Interviewer: A tryptophan lies among the strands of this site on a bacterial BrnT family toxin.

The target is: MKLEWDAAKAALNLQKHGVAFEDATRVFLDGGRIESYDGREAYGEDRWATIGQVYTAVLYVVYTVRHEDTIRIISARRALSHEQKQYREANA

The starting minibinder, 88 residues long, is: MSPREVGEKILNEIKDKMREALEEAKEKGEPVALLSAKVKDFKVVAILLHARIAVNVRKNGTKERYVLMIRQLPSGEFKLIKVDKYSN

Folding the sequences together gives this model.
């Protein structure tokens, strides 16, 4: 499994949300993570979302899958209250 | 076809490939595996981490999307826990 992202978007995401994409990739290591469809298609690519814990934070991470072997990180932010509730309920 | 029936069909079609992907990741010392597959009218992507597996499914040519939550039992068998459907 390969991980990639646009460096400029990673920098903007860090500035805007305080989340480094390097840390956001750890969301896929959370055995309690939940998956959903982000509901936005861009350039013929599905956007999926993972809600999962990284260190002490619950993150909402948007990604696409490319070339059948690569996860491309699109954005990452702290989970909103209702998303944290979804995460807790899925892990109760 | 209900979301549950879609999930069971997909699981049945990919279970051997999932088992192979998990074994390959174990041999390489990798904690996560990614499996992409085509199952008739569906594009399937599985992100495999230990006993809890999430499978993202697109029905080709439609807005239908599914997320399957699958657990691998100690026996090595896979159990479909939940199917969420999206039709954006």
């Amino acid at each position: 499994m390969k991980l990639e992202w646009d460096a400029a978007k990673a920098a903007l995401n860090l500035q805007k949300h305080g989340v480094a994409f390097e840390d956001a990739t750890r969301v896929f290591l959370d055995g309690g993570r939940i998956e959903s469809y982000d509901g936005r298609e861009a350039y013929g690519e599905d956007r999926w979302a993972t809600i999962g814990q990284v260190y002490t934070a619950v993150l909402y991470v948007v990604y696409t899958v490319r070339h059948e072997d690569t996860i491309r990180i699109i954005s990452a932010r702290r989970a909103l209250s209702h998303e944290q509730k979804q995460y807790r309920e899925a892990n109760a | 076809m209900s979301p549950r029936e879609v999930g069971e069909k997909i699981l049945n079609e990919i279970k051997d490939k999932m088992r192979e992907a998990l074994e390959e990741a174990k041999e390489k010392g990798e904690p996560v595996a990614l499996l992409s597959a085509k199952v008739k009218d569906f594009k399937v992507v599985a992100i495999l981490l230990h006993a809890r597996i999430a499978v993202n499914v697109r029905k080709n040519g439609t807005k239908e999307r599914y997320v399957l939550m699958i657990r691998q039992l100690p026996s090595g068998e896979f159990k479909l826990i939940k199917v969420d459907k999206y039709s954006n």

How do they meet?

Designer: Binder strands cover that tryptophan, Trp48, and the target's Tyr63 and Val65, while a binder loop reaches target Met1 and Leu29. Every structure and outcome here is a computed prediction, not a laboratory measurement. Each mutant is built on and compared with the template, the best design so far.

Interviewer: What does N56L do in the binder's third strand?

Designer: Predicted binding is about unchanged, so the template stays. Leucine gives up asparagine's hydrogen bond to target Tyr63, keeps Trp48 and reaches Tyr37 and Asp46, perhaps an even trade.

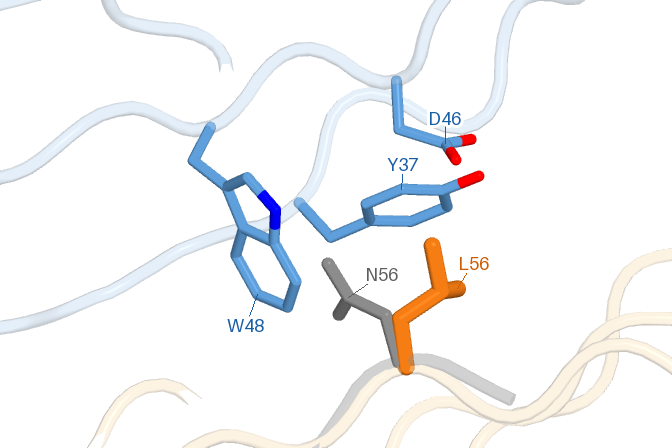
N56L beside target Tyr37, Asp46 and Trp48, with the old binder overlaid on the new pose, the old side chain gray, the new orange and target residues blue. Only one of the repeated predictions is pictured each time, with dashes for its possible hydrogen bonds; a bond that most other predictions lack is treated as absent in the text.

Interviewer: And P31L and V32L in the loop, with A54T in strand three?

Designer: A large predicted gain, making this the template. Binder Leu32 extends beyond target Met1 to the hydrophobic Phe28 and Leu29, and binder Thr54 adds a hydrogen bond to target Arg33. Leucine at 31 only grazes target Leu29, where proline rested. No single substitution can take the credit.

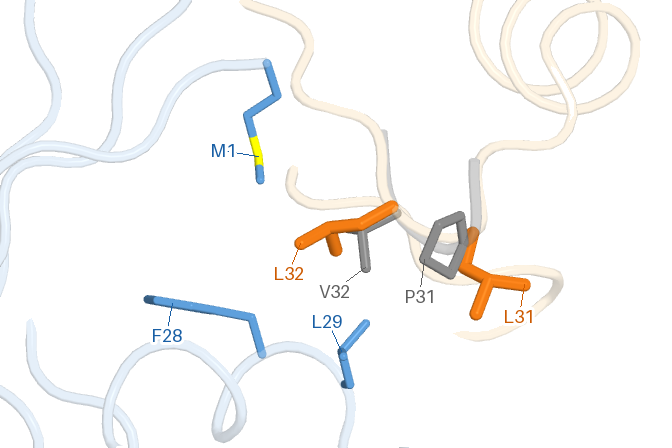
V32L and P31L with target Met1, Phe28 and Leu29.

Interviewer: What about L32Y, L34V and R52K?

Designer: That mutant is predicted to bind far worse. Tyrosine loses target Phe28, and lysine loses target Gly31. In strand one, the shorter valine keeps target Met1 but leaves Val65, Asp69 and Ile71. Thinner packing may be the cause.

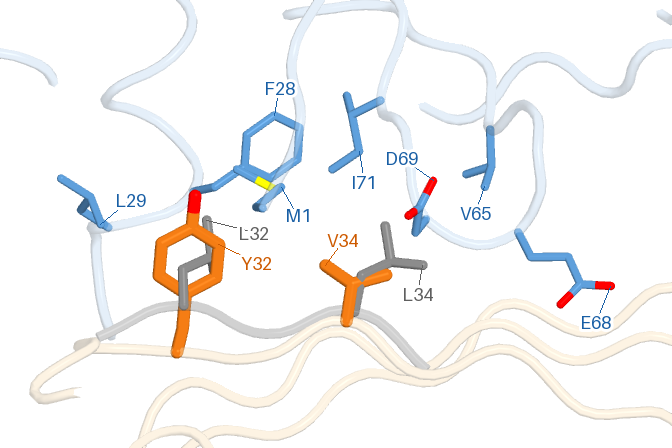
L32Y and L34V near target Met1, Phe28, Leu29 and Ile71.

Interviewer: How does R65Y fare in strand four?

Designer: It is predicted to weaken binding greatly. Tyrosine still lies against target Tyr37 and Trp48 but cannot replace arginine's salt bridges to Glu41 and Asp46. This acidic patch seems to want a positive partner.

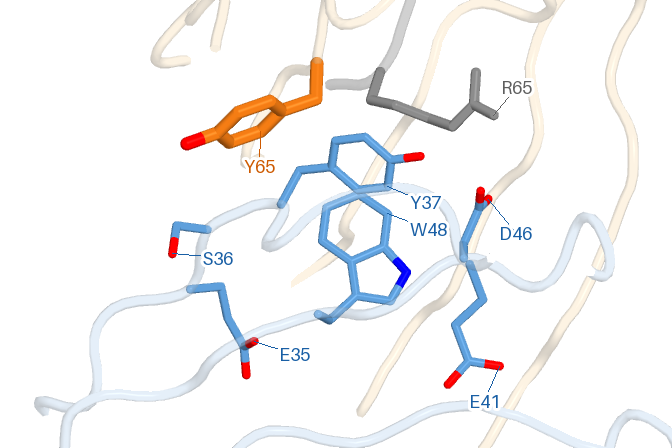
R65Y with target Tyr37, Glu41, Asp46 and Trp48.

Interviewer: And K9E, L32V and Q72R together?

Designer: The mutant is far less likely to bind, by the model. It has no reliable placement on the target, so contacts cannot explain why. Neither binder Lys9, in the first helix, nor Gln72, in strand four, has a steady target contact in the template.

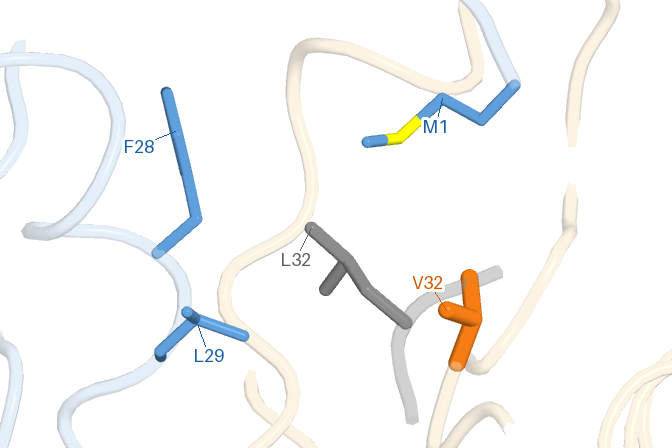
L32V overlaid on the template's pose, near target Met1, Phe28 and Leu29.

Interviewer: What happens with V45R in strand two?

Designer: A large predicted loss. Arginine keeps valine's contact with target Val65 and even hydrogen-bonds to its backbone, but binder Ile47 and Thr54 lose their hydrogen bonds to target Arg33. A long, charged side chain probably suits this hydrophobic spot poorly.

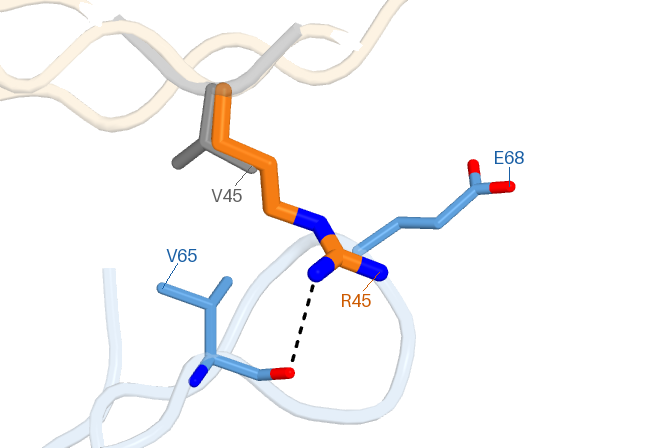
V45R beside target Val65 and Glu68.

Interviewer: What about N56F?

Designer: It is predicted to diminish binding sharply. The ring touches target Glu35, Trp48 and Tyr63, but the hydrogen bond to Tyr63 goes, as do two neighbors' bonds to target Arg33. Since leucine also drops the Tyr63 bond and is tolerated, bulk is the likelier problem.

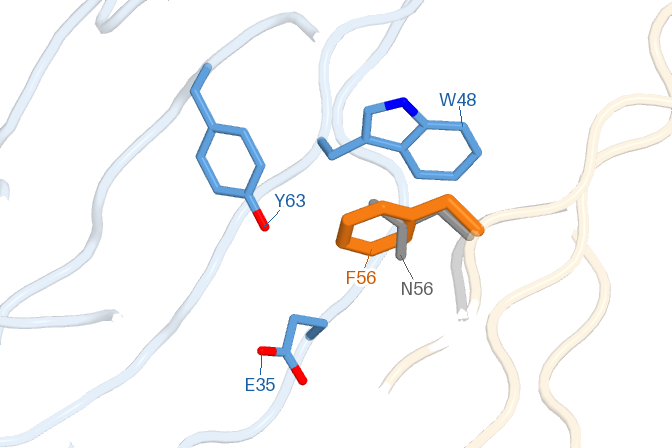
N56F with target Glu35, Trp48 and Tyr63.

Interviewer: And L31I in the loop?

Designer: It is predicted to bind far worse. Both isomers merely brush target Leu29, so local contacts don't explain it. Elsewhere, hydrogen bonds to target Glu68 and Arg33 disappear, possibly because branching near the backbone alters the loop.

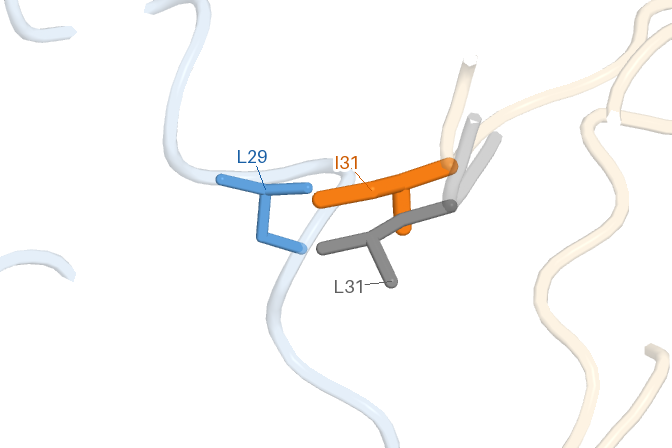
L31I near target Leu29.

Interviewer: What does A51N do, between strands two and three?

Designer: It is predicted to strengthen binding, and joins the template. Neither alanine nor asparagine steadily touches the target. Binder Thr54 gains packing against target Arg33, while binder Ile47 loses its backbone bond there. Asparagine often suits turns, so the benefit may be indirect.

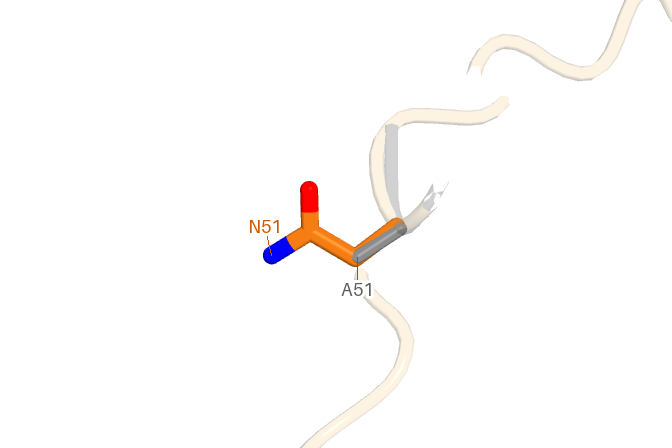
A51N, with no target residue close enough to draw.

Interviewer: How about N56W?

Designer: The predicted loss is large. The template's asparagine hydrogen-bonds to target Glu35 and Tyr63, whereas tryptophan only rests against Trp48 and Val65. As with phenylalanine, the ring seems too big.

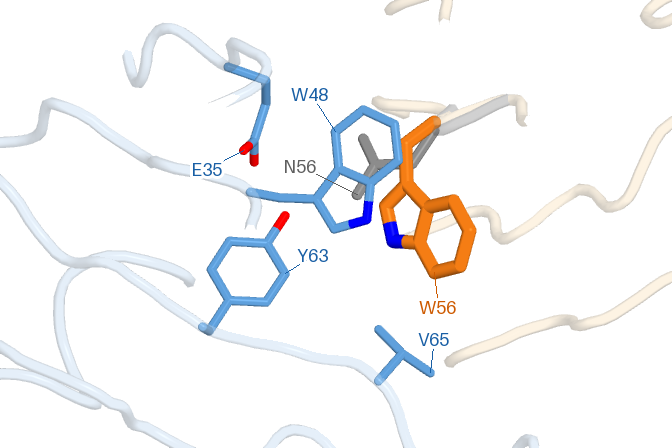
N56W among target Glu35, Trp48, Tyr63 and Val65.

Interviewer: And V45I, I47F and V67K?

Designer: Together they are predicted to weaken binding greatly. The larger strand-two residues touch more of the target, but the pose shifts. In strand four, lysine trades valine's packing on target Glu35, Ser36 and Trp48 for a hydrogen bond to the Arg33 backbone. The blame can't be divided.

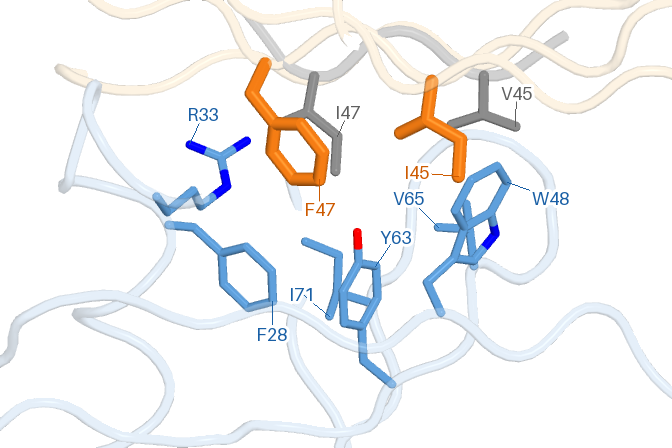
I47F and V45I with target Phe28, Trp48, Tyr63 and Val65.

Interviewer: What does L34W do?

Designer: It is predicted to bind worse. Tryptophan keeps target Met1 and Asp69 but exchanges Ile71 for Glu68, and binder Ile47 leaves target Tyr63. Leucine may fit the hydrophobic surface more neatly.

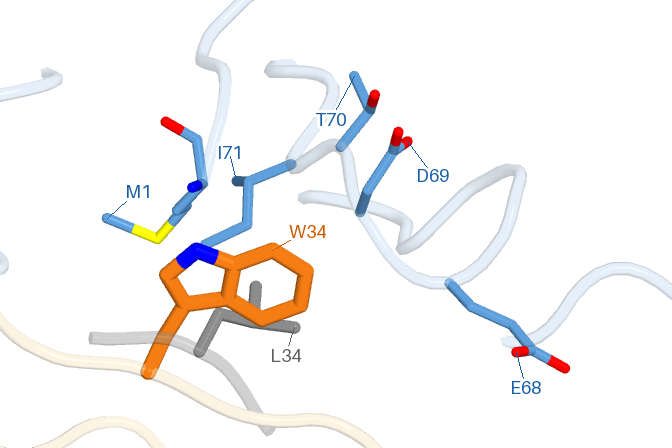
L34W beside target Met1, Glu68, Asp69 and Ile71.

Interviewer: And L32V, R52H and P74K?

Designer: Predicted binding holds about level, and the template stays. Valine loses target Phe28 and Leu29, histidine keeps target Gly31, and binder loop position 74 still has no steady contact. Leucine's extra reach seems dispensable, at least in this combination.

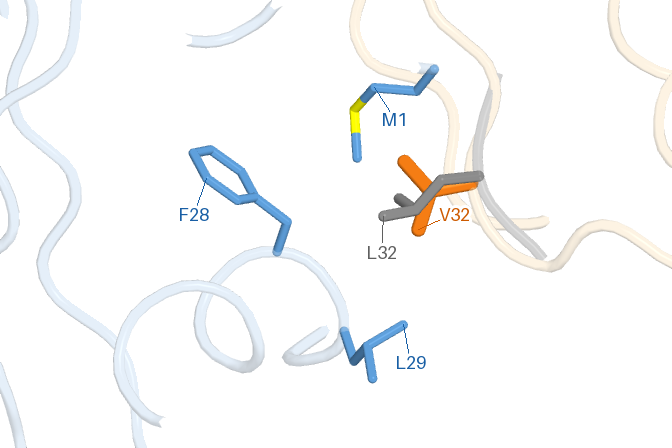
L32V with target Met1, Phe28 and Leu29.

Interviewer: What about L49H, T54Y and N56L?

Designer: By the model, that mutant is much less likely to bind. Histidine leaves target Leu29 for Arg33 and Glu35, tyrosine loses threonine's bond to Arg33, and leucine loses asparagine's bonds to Glu35 and Tyr63. N56L alone is neutral on the starting design, which casts suspicion on the other two or the combination.

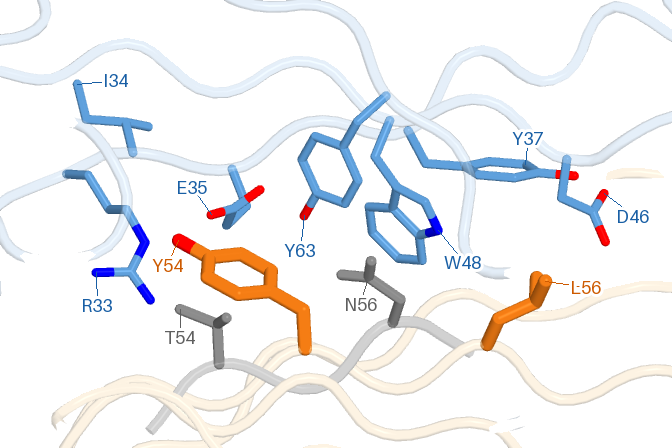
N56L and T54Y near target Arg33, Glu35, Trp48 and Tyr63.

Interviewer: How does I47V fare?

Designer: It is predicted to diminish binding. Valine keeps target Phe28 and gains Ile71 and a backbone bond to Arg33, but misses Tyr63, while binder Thr54 lets go of target Arg33. Isoleucine's extra carbon may help span the two aromatic rings.

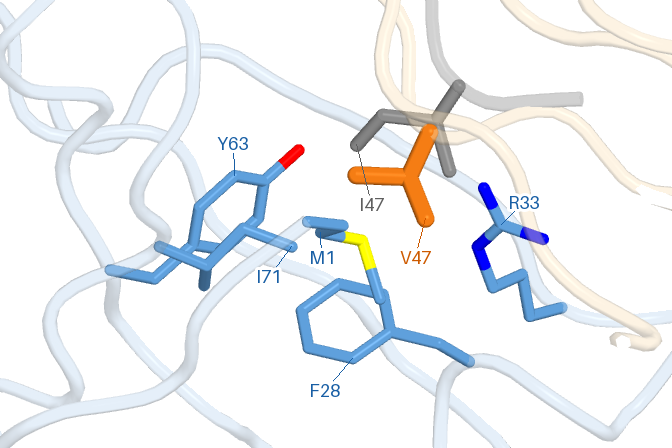
I47V with target Phe28, Arg33, Tyr63 and Ile71.

Interviewer: And L32I, V45F and R52H?

Designer: There is little predicted change, so none is kept. Isoleucine preserves leucine's contacts, phenylalanine covers target Ile71 as well as Val65, and histidine touches target Gly31 and Arg33. In this company, binder position 45 accepts a larger hydrophobic group.

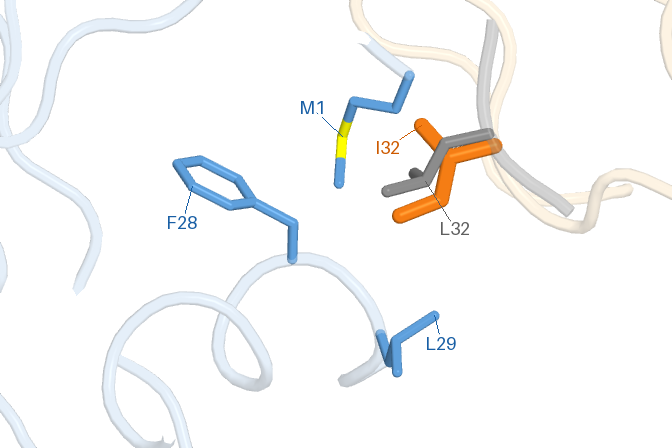
L32I beside target Met1, Phe28 and Leu29.

Interviewer: What about I47A, N56A and Y86D?

Designer: A large predicted loss, with no dependable pose to inspect. In the template, these positions touch target Phe28, Tyr63 and Trp48 and, from strand five, Ser36 and Tyr37. Shrinking all three plausibly removes too much packing.

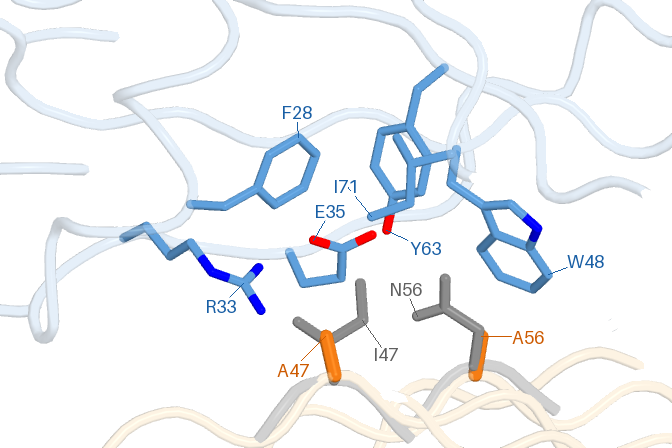
N56A and I47A overlaid on the template's pose, near target Phe28, Glu35, Trp48 and Tyr63.

Interviewer: And V44A in strand two?

Designer: It is predicted to bind about equally and isn't kept. Neither side chain steadily touches the target, which may be why.

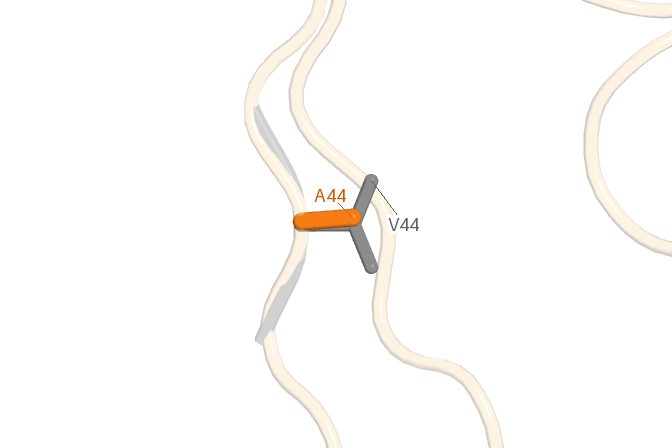
V44A, with no target residue near enough to show.

Interviewer: Which design comes out best overall?

Designer: The one carrying P31L, V32L, A51N and A54T, which is predicted to bind far better than the start: MSPREVGEKILNEIKDKMREALEEAKEKGELLALLSAKVKDFKVVAILLHNRITVNVRKNGTKERYVLMIRQLPSGEFKLIKVDKYSN

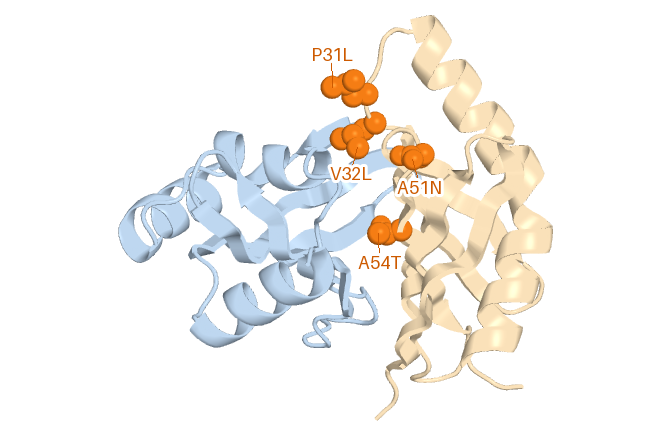
The final complex, with the target pale blue, the binder pale orange and side chains that differ from the start as orange spheres.

Interviewer: So what does this target want from a binder?

Designer: The predictions favor hydrophobic side chains over the target's Met1, Phe28, Leu29, Tyr63, Val65 and Ile71. On the binder, that means Leu34, Ile47 and Leu49, with more latitude at 32 and 45. Around target Trp48, they favor a modest-sized residue such as asparagine at binder position 56, and arginine at 65 to pair with target Asp46. Binder Thr54, Val67 and Tyr86 complete that surface, though none is changed alone. Binder loop residues Leu31 and Asn51 are preferred despite little or no contact.

The predictions argue against aromatic rings at binder positions 34, 56 and 65, arginine at 45, isoleucine at 31 and a shorter side chain at 47.